# Shaping a helical minibinder against a DUF3833 family protein

The target was a DUF3833 family protein, or possibly one domain of it. None of these binders was made or assayed; every structure and binding effect is a prediction.

Target sequence: MTIQSLRPMPRILFLFAAALIASSGTTQAQLEAAPTGRNFDPVAFFSGSTEGRGVLKKTFSAKQTTHVTGVGTMRADGHLIIDQEVRIEGEKIQNRHWQLHEVRPGNFSGTISDAKGVVTAAVAGNRLNISYKMKDGGMSVVQVLTMAADGRSVHNTMKIKKFGIVFATLDETIRKV

Starting design: MTEEDKKLLEKFKKEVKEVEEEFKKSGESFNIIGKMSAIMKKYKENPKEFEKLIKLLKKEQEE

In silico complex, binder last:
Amino acid sequence: MTIQSLRPMPRILFLFAAALIASSGTTQAQLEAAPTGRNFDPVAFFSGSTEGRGVLKKTFSAKQTTHVTGVGTMRADGHLIIDQEVRIEGEKIQNRHWQLHEVRPGNFSGTISDAKGVVTAAVAGNRLNISYKMKDGGMSVVQVLTMAADGRSVHNTMKIKKFGIVFATLDETIRKV
Amino acid sequence: MTEEDKKLLEKFKKEVKEVEEEFKKSGESFNIIGKMSAIMKKYKENPKEFEKLIKLLKKEQEE
Repeated sequence: MTIQSLRPMPRILFLFAAALIASSGTTQAQLEAAPTGRNFDPVAFFSGSTEGRGVLKKTFSAKQTTHVTGVGTMRADGHLIIDQEVRIEGEKIQNRHWQLHEVRPGNFSGTISDAKGVVTAAVAGNRLNISYKMKDGGMSVVQVLTMAADGRSVHNTMKIKKFGIVFATLDETIRKV
Repeated sequence: MTEEDKKLLEKFKKEVKEVEEEFKKSGESFNIIGKMSAIMKKYKENPKEFEKLIKLLKKEQEE
């Protein structure tokens, strides 16, 4: 009878060997590999804690400052869960819940708690292009996130549109905490 | 732009401002985006007027 549930050798012995190998030169090889202008990796950036600060401009309204905190968690099934707390000057705190999964390299699908239907997100170089429709009013949302050269912050430009008219824009800088 | 065009655009902007002021006073979450869509839907009942309003708004946003 063929048995495929083999237990590997005691891990203690492999850990000693791995530690010696890791100290021997992996760092030097990686210094030359990374291209400048980093491809945007949404899973790496949004996993853990982020903080965004920006300005929201609703058409015909005064500008409002924004402060968004987010916590992202990768589930075992490969879904990225992001819970955001959204603070807009003069408004009650709002919560947004994102669930995203990669459907093919650099292309994500999922949901947002205040979006109708499918949310799509696609990586294009150092940018992530996000598109969805809001449940309220059926407005279309486009977000363009651009990774900064240092890899530690993202500039987010958001437009909310209907009938070809922009109803709101957000200009936000998001940082890893 | 005609005087009729100016009156239409000003009427729409006044309606939006009135909704904004009402929500600011309430202290509620400000959802002008959904309310602007509802205002626009009302104008859509007169297709010629609606098309004119859209053209005027687009022109302002291009400036």

The starting design had 63 residues in three helices. On helix 1, Phe12, Lys13 and Val16 gathered around target Phe60, while Glu20 hydrogen-bonded to target Ser61. Helix 2 laid Ile33, Met36 and Met40 across a hydrophobic surface that included target Met139, Phe163 and Phe167. Helix 3 followed the target from Phe163 to Val166, ending in a hydrogen bond from binder Gln61 to the Val166 backbone.

Each mutant was built on, and compared with, the best design so far, called the working design. Mutations always refer to the binder.

## 1. S37N/F50R/Q61M

S37N/F50R/Q61M was expected to be a far weaker binder than the starting design. It could not be placed reliably on the target, so only the old contacts offered clues. Binder Ser37 had hydrogen-bonded to target Gly137 and Lys162, and Phe50 had rested against target Phe163. Arginine brought charge to that aromatic contact, while methionine could not reproduce Gln61's backbone hydrogen bond.

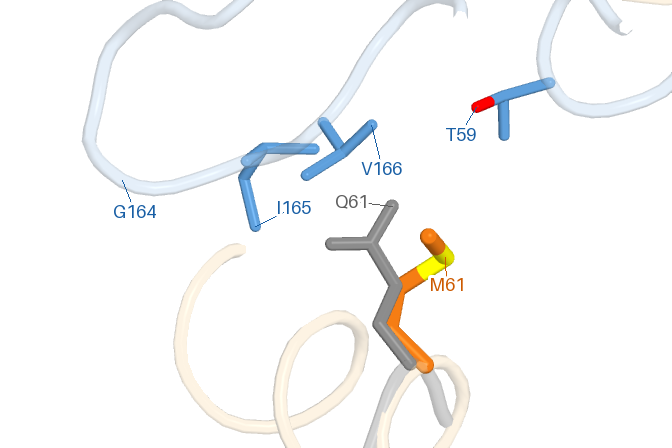
Q61M near target Gly164, Ile165 and Val166, with the mutant laid onto the earlier pose; old side chains are gray, new ones orange and target residues blue. Dashes in these pictures mark polar contacts in a single prediction; the description keeps to bonds found in a majority of the models.

## 2. V16F/S37I

V16F/S37I left predicted affinity about unchanged. On helix 1, Phe16 kept valine's contact with target Phe60 and also reached Phe167. On helix 2, Ile37 exchanged serine's hydrogen bonds for packing against target Met139, Lys162 and Phe167. The added nonpolar contact may have merely offset the lost polar bonds, and the starting design stayed.

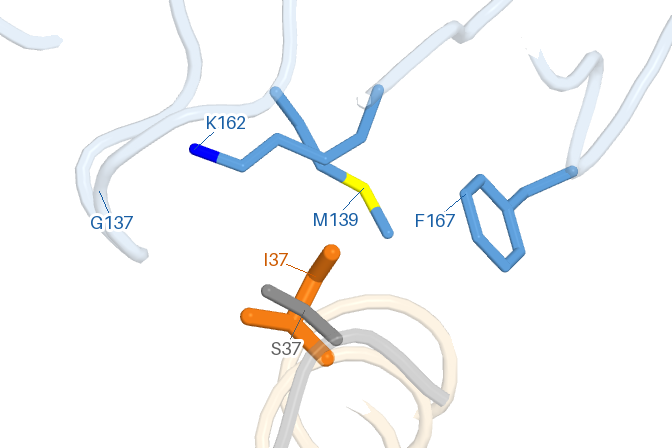
S37I beside target Gly137, Met139, Lys162 and Phe167.

## 3. V16L/G34N/M36V

V16L/G34N/M36V scored level with the working design and was not kept. Binder Leu16 still met target Phe60, and Asn34 reached target Asp136, which glycine had only grazed. The shorter Val36 retained target Phe167 and added Met139, but gave up Thr59 and Phe60. Binder Phe12 also left Phe60, so gains and losses plausibly cancelled.

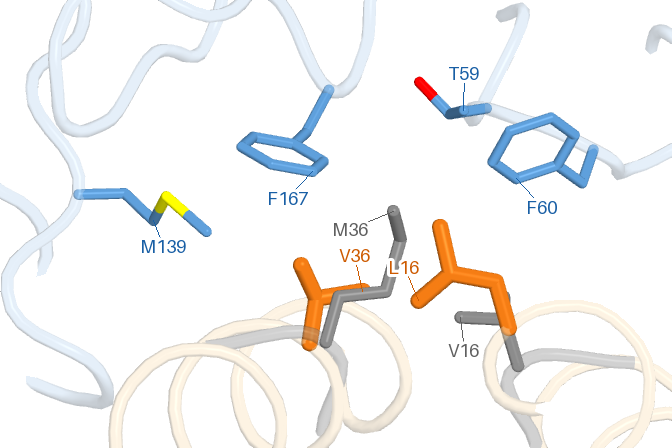
M36V and V16L with target Thr59, Phe60, Met139 and Phe167.

## 4. S29R/F30K/L57M

S29R/F30K/L57M was predicted to diminish binding, and its placement was uncertain. Binder Ser29 and Phe30, early in helix 2, had only brushed the target, while Leu57 had bridged target Phe60 and Ile165. Two long, positive side chains near target Lys58 may have been unwelcome, despite the nearby Glu91.

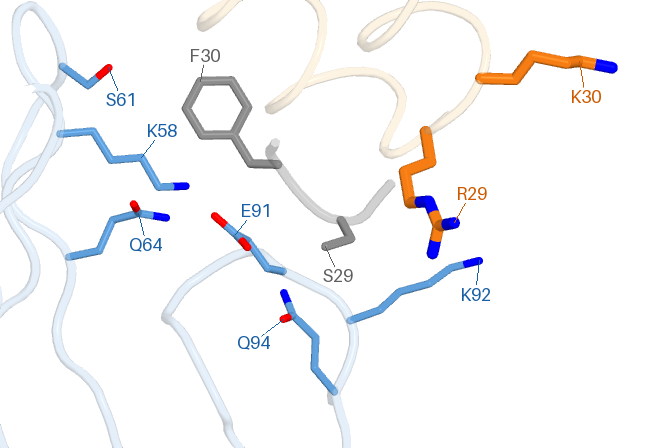
S29R and F30K near target Lys58, Gln64, Glu91 and Gln94, with the mutant laid onto the earlier pose.

## 5. F50A/L57M

F50A/L57M was expected neither to help nor to hurt. On helix 3, Ala50 lost the contact with target Phe163, while Met57 preserved leucine's contacts with Phe60 and Ile165. The binder settled differently, with Glu20 leaving target Ser61 and Ile32 reaching target Met139 and Phe167. The Phe50 ring thus seemed dispensable in this combination, but the working design stayed.

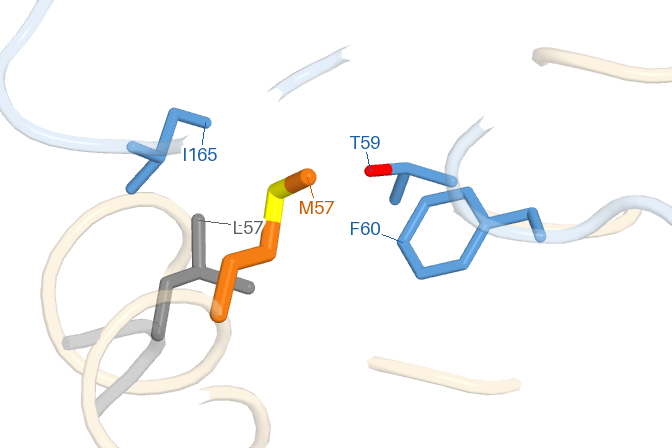
L57M with target Thr59, Phe60 and Ile165.

## 6. F30T/I32T/F50L

With F30T/I32T/F50L, predicted affinity decreased sharply, and no dependable binding arrangement emerged. Binder Ile32 had leaned on target Lys58, Phe30 had skimmed the same residue, and Phe50 had met target Phe163. Two polar threonines may have stripped too much hydrophobic surface from helix 2, although their effect could not be separated from that of F50L.

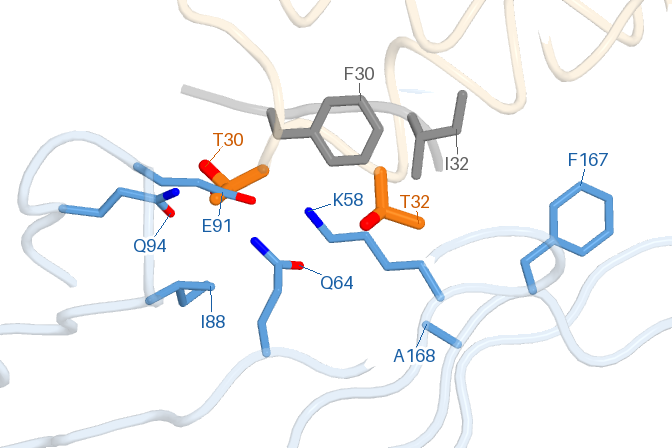
F30T and I32T near target Lys58, Ile88, Glu91 and Phe167, with the mutant laid onto the earlier pose.

## 7. F30H/N31D/M36V

F30H/N31D/M36V made little difference to predicted binding and was set aside. Binder His30 remained peripheral. Asp31 lost asparagine's hydrogen bond to target Asp136, as might be expected between like charges, and Val36 retained only target Phe167. Neither that hydrogen bond nor methionine's wider reach appeared essential.

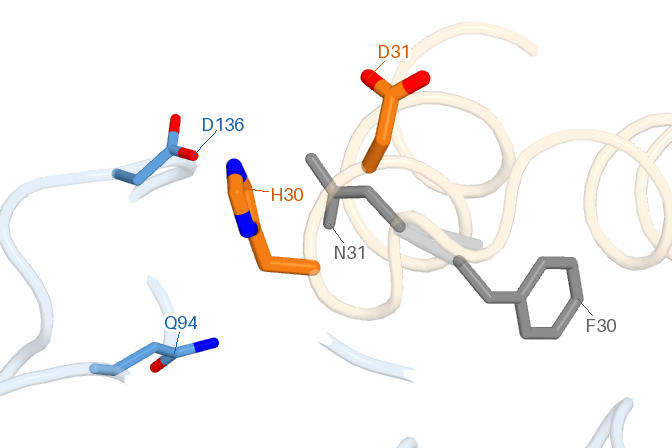
F30H and N31D near target Gln94 and Asp136, with the old binder laid onto the new pose.

## 8. M36Q/M40L

M36Q/M40L was expected to be a far stronger binder and became the working design. Both positions lay on helix 2. Met36 had made nonpolar contacts with target Thr59, Phe60 and Phe167. Glutamine kept Phe167, while its amide hydrogen-bonded to the Phe60 backbone and to Ser61. Binder Leu40 kept methionine's contacts with target Phe163 and Phe167 and added Ile165.

Elsewhere, binder Ser29 gained hydrogen bonds to target Lys58 and Gln64, and Ser37 went from hydrogen-bonding with target Lys162 to resting against it. The pair plausibly matched a polar group to a loop's polar edge and a branched hydrocarbon to a hydrophobic patch, but neither mutation was tried alone.

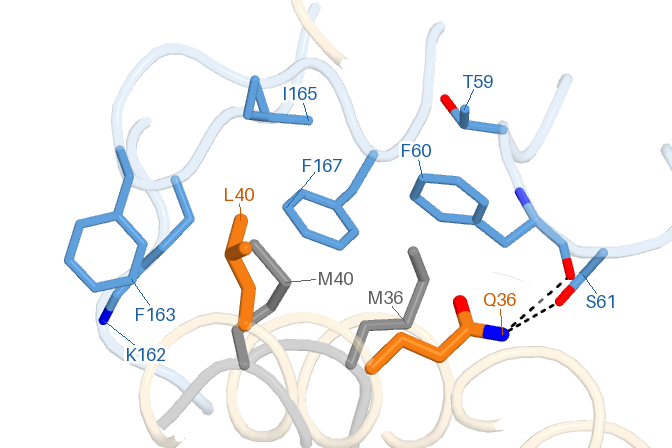
M40L and M36Q with target Phe60, Ser61, Phe163, Ile165 and Phe167.

## 9. E20K/I33M/G34N

E20K/I33M/G34N scored below the new working design in predicted binding. Binder Lys20 still touched target Ser61, and Asn34 made only glancing contact. Met33 kept isoleucine's partners and added target Ile160 and Ala168. However, binder Phe30 lost Ile160, and Ser37 lost target Met139 and Lys162. The longer methionine may have spread at its neighbors' expense.

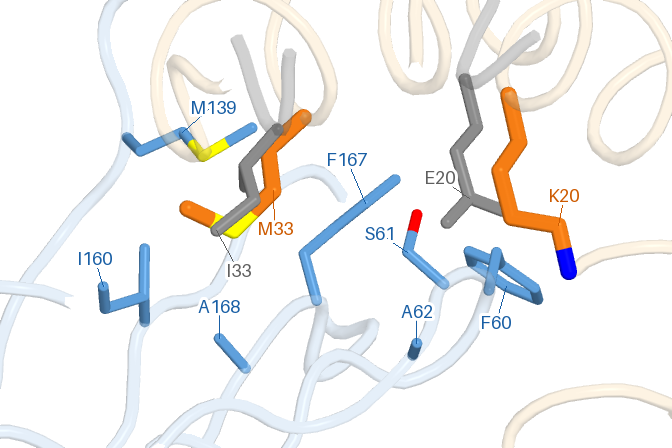
I33M and E20K with target Ser61, Met139, Ile160, Phe167 and Ala168.

## 10. G34F/S37F

G34F/S37F was expected to hurt binding. Binder Phe34 lay against target Asp136, an awkward partner for a nonpolar ring. Phe37 extended serine's contacts to target Gly137 and Phe163, while binder Leu40 and Lys41 both lost Phe163. The new ring seemed to displace existing packing.

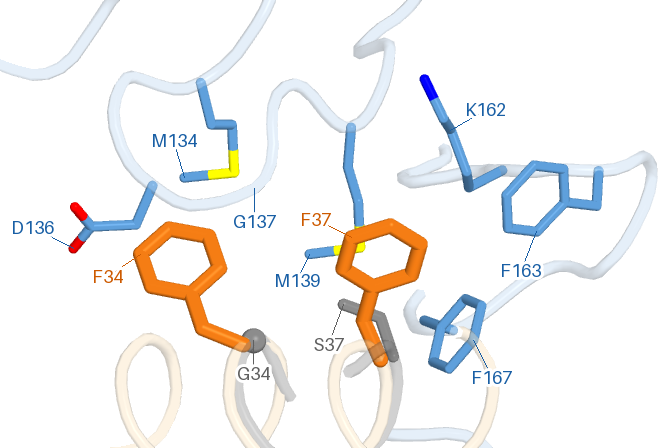
S37F and G34F with target Asp136, Gly137, Met139, Lys162 and Phe163.

## 11. F12Y/S37A

Predicted affinity fell steeply with F12Y/S37A. Binder Tyr12 still met target Phe60, but Ala37 lost target Lys162. The binder also moved, giving up the backbone hydrogen bond from Ser29 to target Glu91 and the contact between Leu40 and target Phe167. Adding one hydroxyl and removing another apparently unsettled the fit, though either could have been responsible.

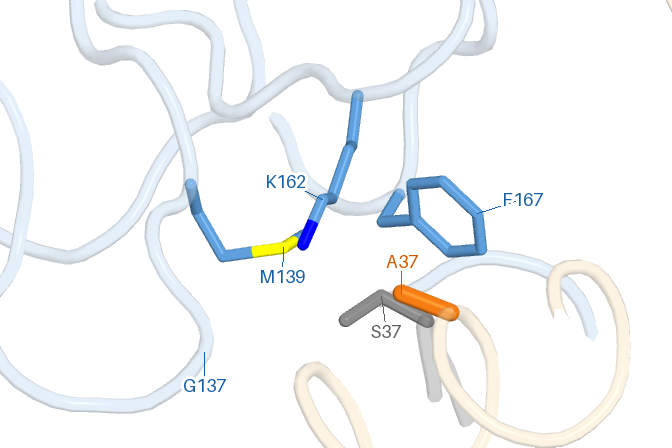
S37A beside target Gly137, Met139, Lys162 and Phe167.

## 12. S29N/I33Q/Q61W

S29N/I33Q/Q61W was predicted to diminish binding greatly, and its position on the target was unresolved. Binder Ser29 had hydrogen-bonded to target Lys58, Gln64 and Glu91, a network that asparagine might not fit. Glutamine made position 33 polar beside target Met139 and Phe167, and bulky tryptophan replaced the amide that had bonded to the target's Val166 backbone.

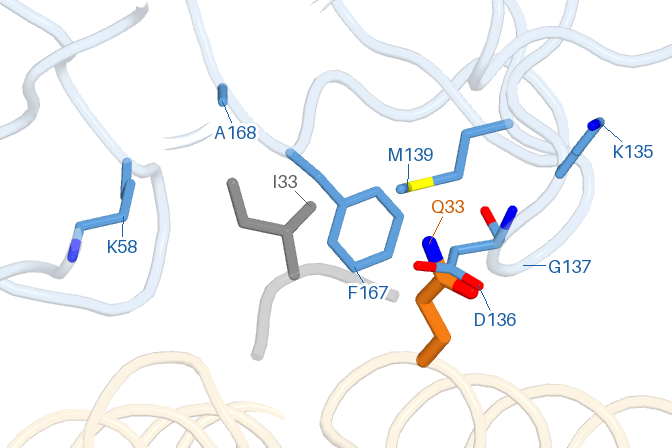
I33Q near target Lys58, Met139, Phe167 and Ala168, with the mutant laid onto the earlier pose.

## 13. F12Y/V16W

F12Y/V16W was expected to be a much weaker binder. Both helix 1 residues stayed against target Phe60, and Trp16 also reached Phe167 and hydrogen-bonded to the Thr59 backbone. Yet binder Ser37, Leu40 and Lys41 lost target Lys162, Ile165 and Phe163, respectively. The large indole may have levered helix 2 away, although F12Y, shared with mutant 11, was also suspect.

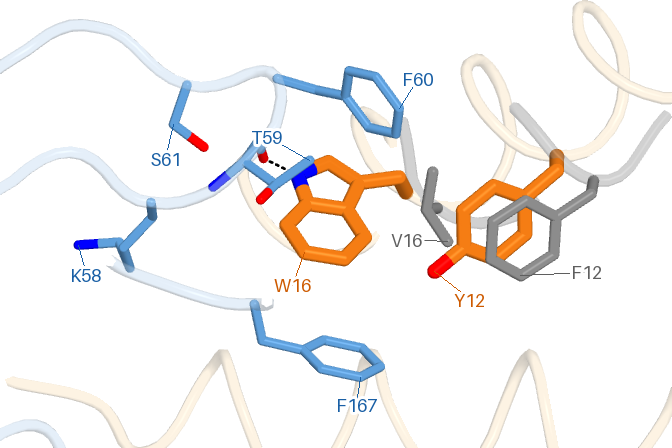
V16W and F12Y with target Thr59, Phe60 and Phe167.

## 14. E20Q/G27L/F50L

E20Q/G27L/F50L scored far below the working design, with no trustworthy model of the complex. Binder Glu20 had touched target Ser61, and Phe50 had touched target Phe163. Gly27 sat in a binder loop near target Glu91 and Lys92, where leucine may have disfavored the turn. The old contacts alone did not explain so large a loss.

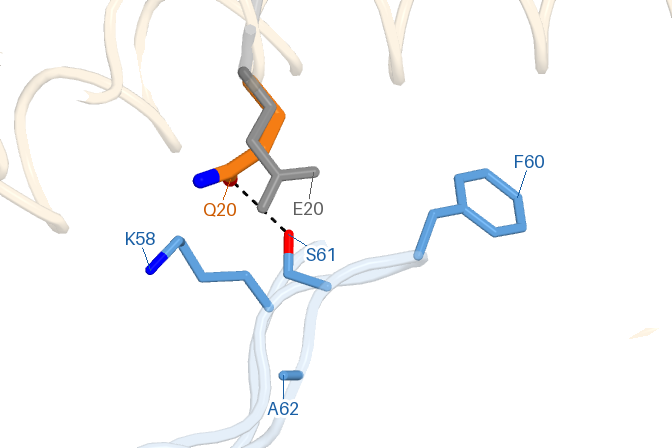
E20Q near target Lys58, Phe60, Ser61 and Ala62.

## 15. Q36V/Q61R

Q36V/Q61R was expected to hurt binding badly and could not be positioned with confidence. Valine could not make binder Gln36's hydrogen bonds to target Phe60 and Ser61, and arginine may have been too long to replace Gln61 at target Val166. Val36 had been tolerated in mutants 3 and 7, but there it replaced methionine, with no such bonds to lose.

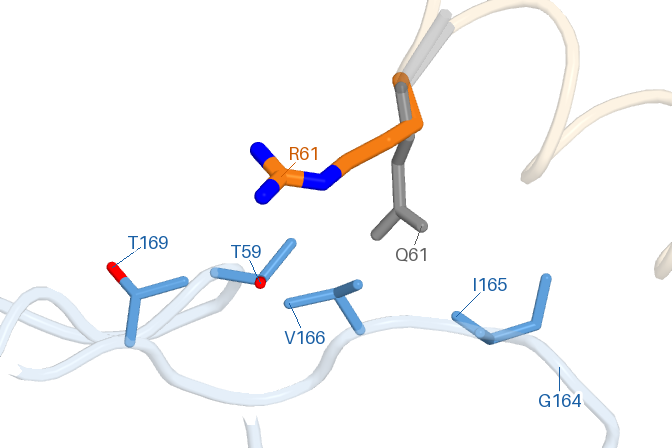
Q61R near target Gly164, Ile165 and Val166, with the mutant laid onto the earlier pose.

## 16. F30W/Q61N

With F30W/Q61N, predicted affinity decreased. Binder Trp30 kept target Ile160, exchanged Ile88 for Met134 and hydrogen-bonded to Gln94. Asn61 preserved the bond to the target's Val166 backbone, while binder Ile33 lost target Phe167. A new peripheral hydrogen bond apparently did not compensate for the disturbed packing.

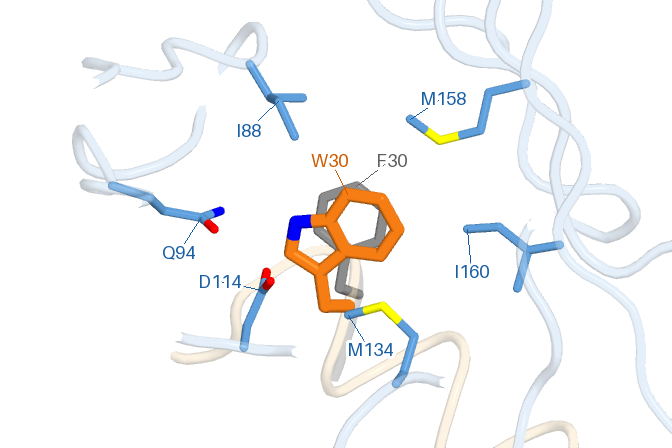
F30W with target Ile88, Gln94, Met134 and Ile160.

## 17. S29H/S37W

S29H/S37W was predicted to be a far weaker binder. Binder His29 kept no lasting contact, forfeiting serine's whole hydrogen-bond network. Trp37 traded target Phe167 for Phe163, and binder Leu40 lost both Phe163 and Ile165. As in mutant 10, an aromatic ring at position 37 seemed to crowd out Leu40.

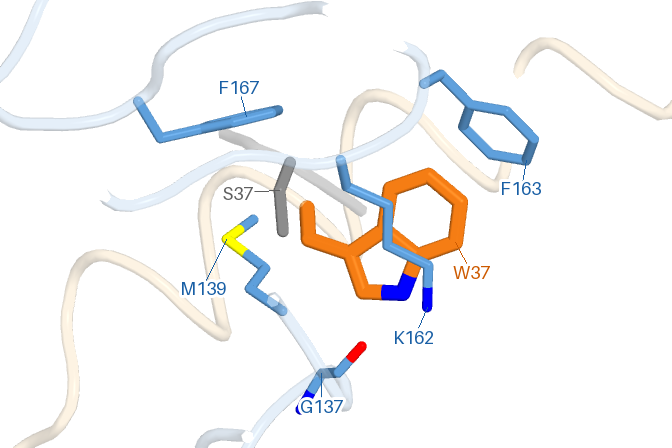
S37W with target Met139, Lys162, Phe163 and Phe167.

## 18. S29W/L40Q

S29W/L40Q was predicted to diminish binding severely, leaving its placement in doubt. Tryptophan was probably too large for binder Ser29's polar niche among target Lys58, Gln64 and Glu91. Glutamine at binder position 40 offered an amide to target Phe163, Ile165 and Phe167, whose side chains could not hydrogen-bond to it.

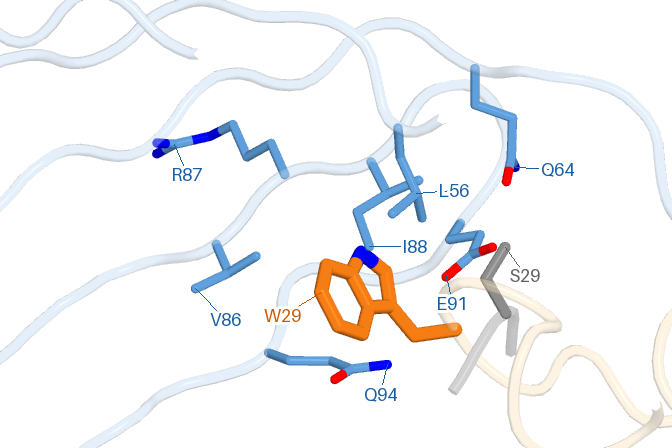
S29W near target Gln64, Ile88, Glu91 and Gln94, with the mutant laid onto the earlier pose.

## 19. N31R/G34A/I54V

N31R/G34A/I54V was predicted to boost binding and became the working design. Binder Ala34 reached target Asp136, and Arg31 came loosely near it, where Asn31 had held no stable contact. Val54 kept isoleucine's contact with target Ile165, and binder Ser29 added packing against target Lys58. Alanine may have steadied helix 2 and arginine may have complemented the aspartate's charge, but their contributions were not isolated.

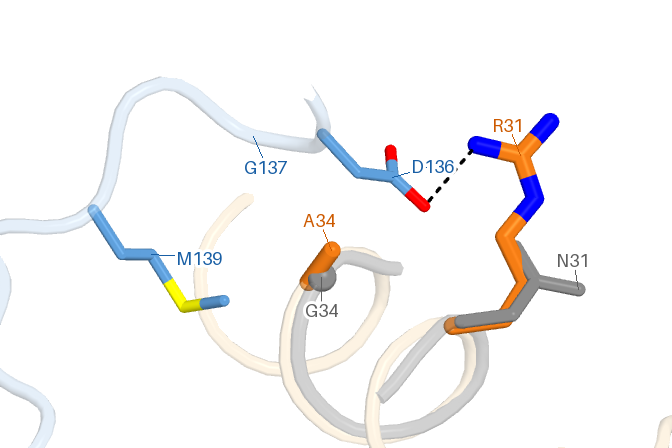
G34A and N31R near target Asp136, Gly137 and Met139.

## The best design and what the target wants

The best design combined M36Q/M40L with N31R/G34A/I54V. It was expected to be a far stronger binder than the starting design, and its interface was modelled with confidence.

Final design: MTEEDKKLLEKFKKEVKEVEEEFKKSGESFRIIAKQSAILKKYKENPKEFEKLVKLLKKEQEE

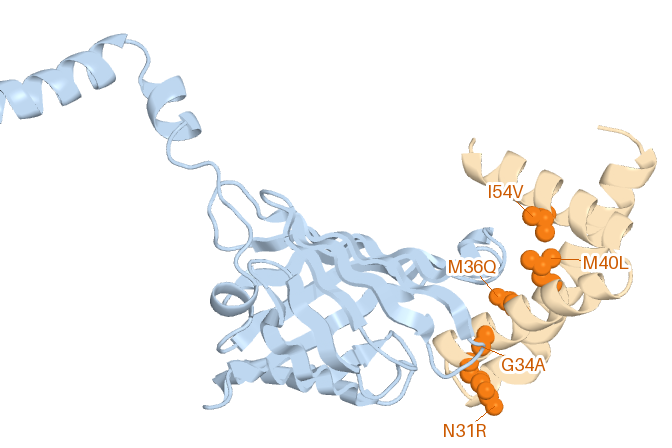
The final complex, with the target pale blue, the binder pale orange and side chains that differ from the start as orange spheres.

The predictions favored a hydrophobic center built from moderately sized side chains. Binder Ile33 and Leu40 covered target Met139, Phe163, Ile165 and Phe167. Binder Phe12, Val16 and Leu57 surrounded target Phe60, while Phe30 met target Ile88 and Ile160.

Around that center, they favored neutral hydrogen-bonding groups: binder Ser29 among target Lys58, Gln64 and Glu91, Gln36 at target Ser61, and Gln61 at the target's Val166 backbone. Small residues, alanine and serine, suited binder positions 34 and 37, with arginine at 31 near target Asp136.

They disfavored designs with larger residues at binder position 29, aromatic rings at 37, tyrosine at 12, glutamine at 33 or 40, or a replacement for Gln61. Since mutations always came in groups, these preferences remained inferences. Most consistently, extra bulk was unfavorable when its new contacts came at the cost of those its neighbors already made.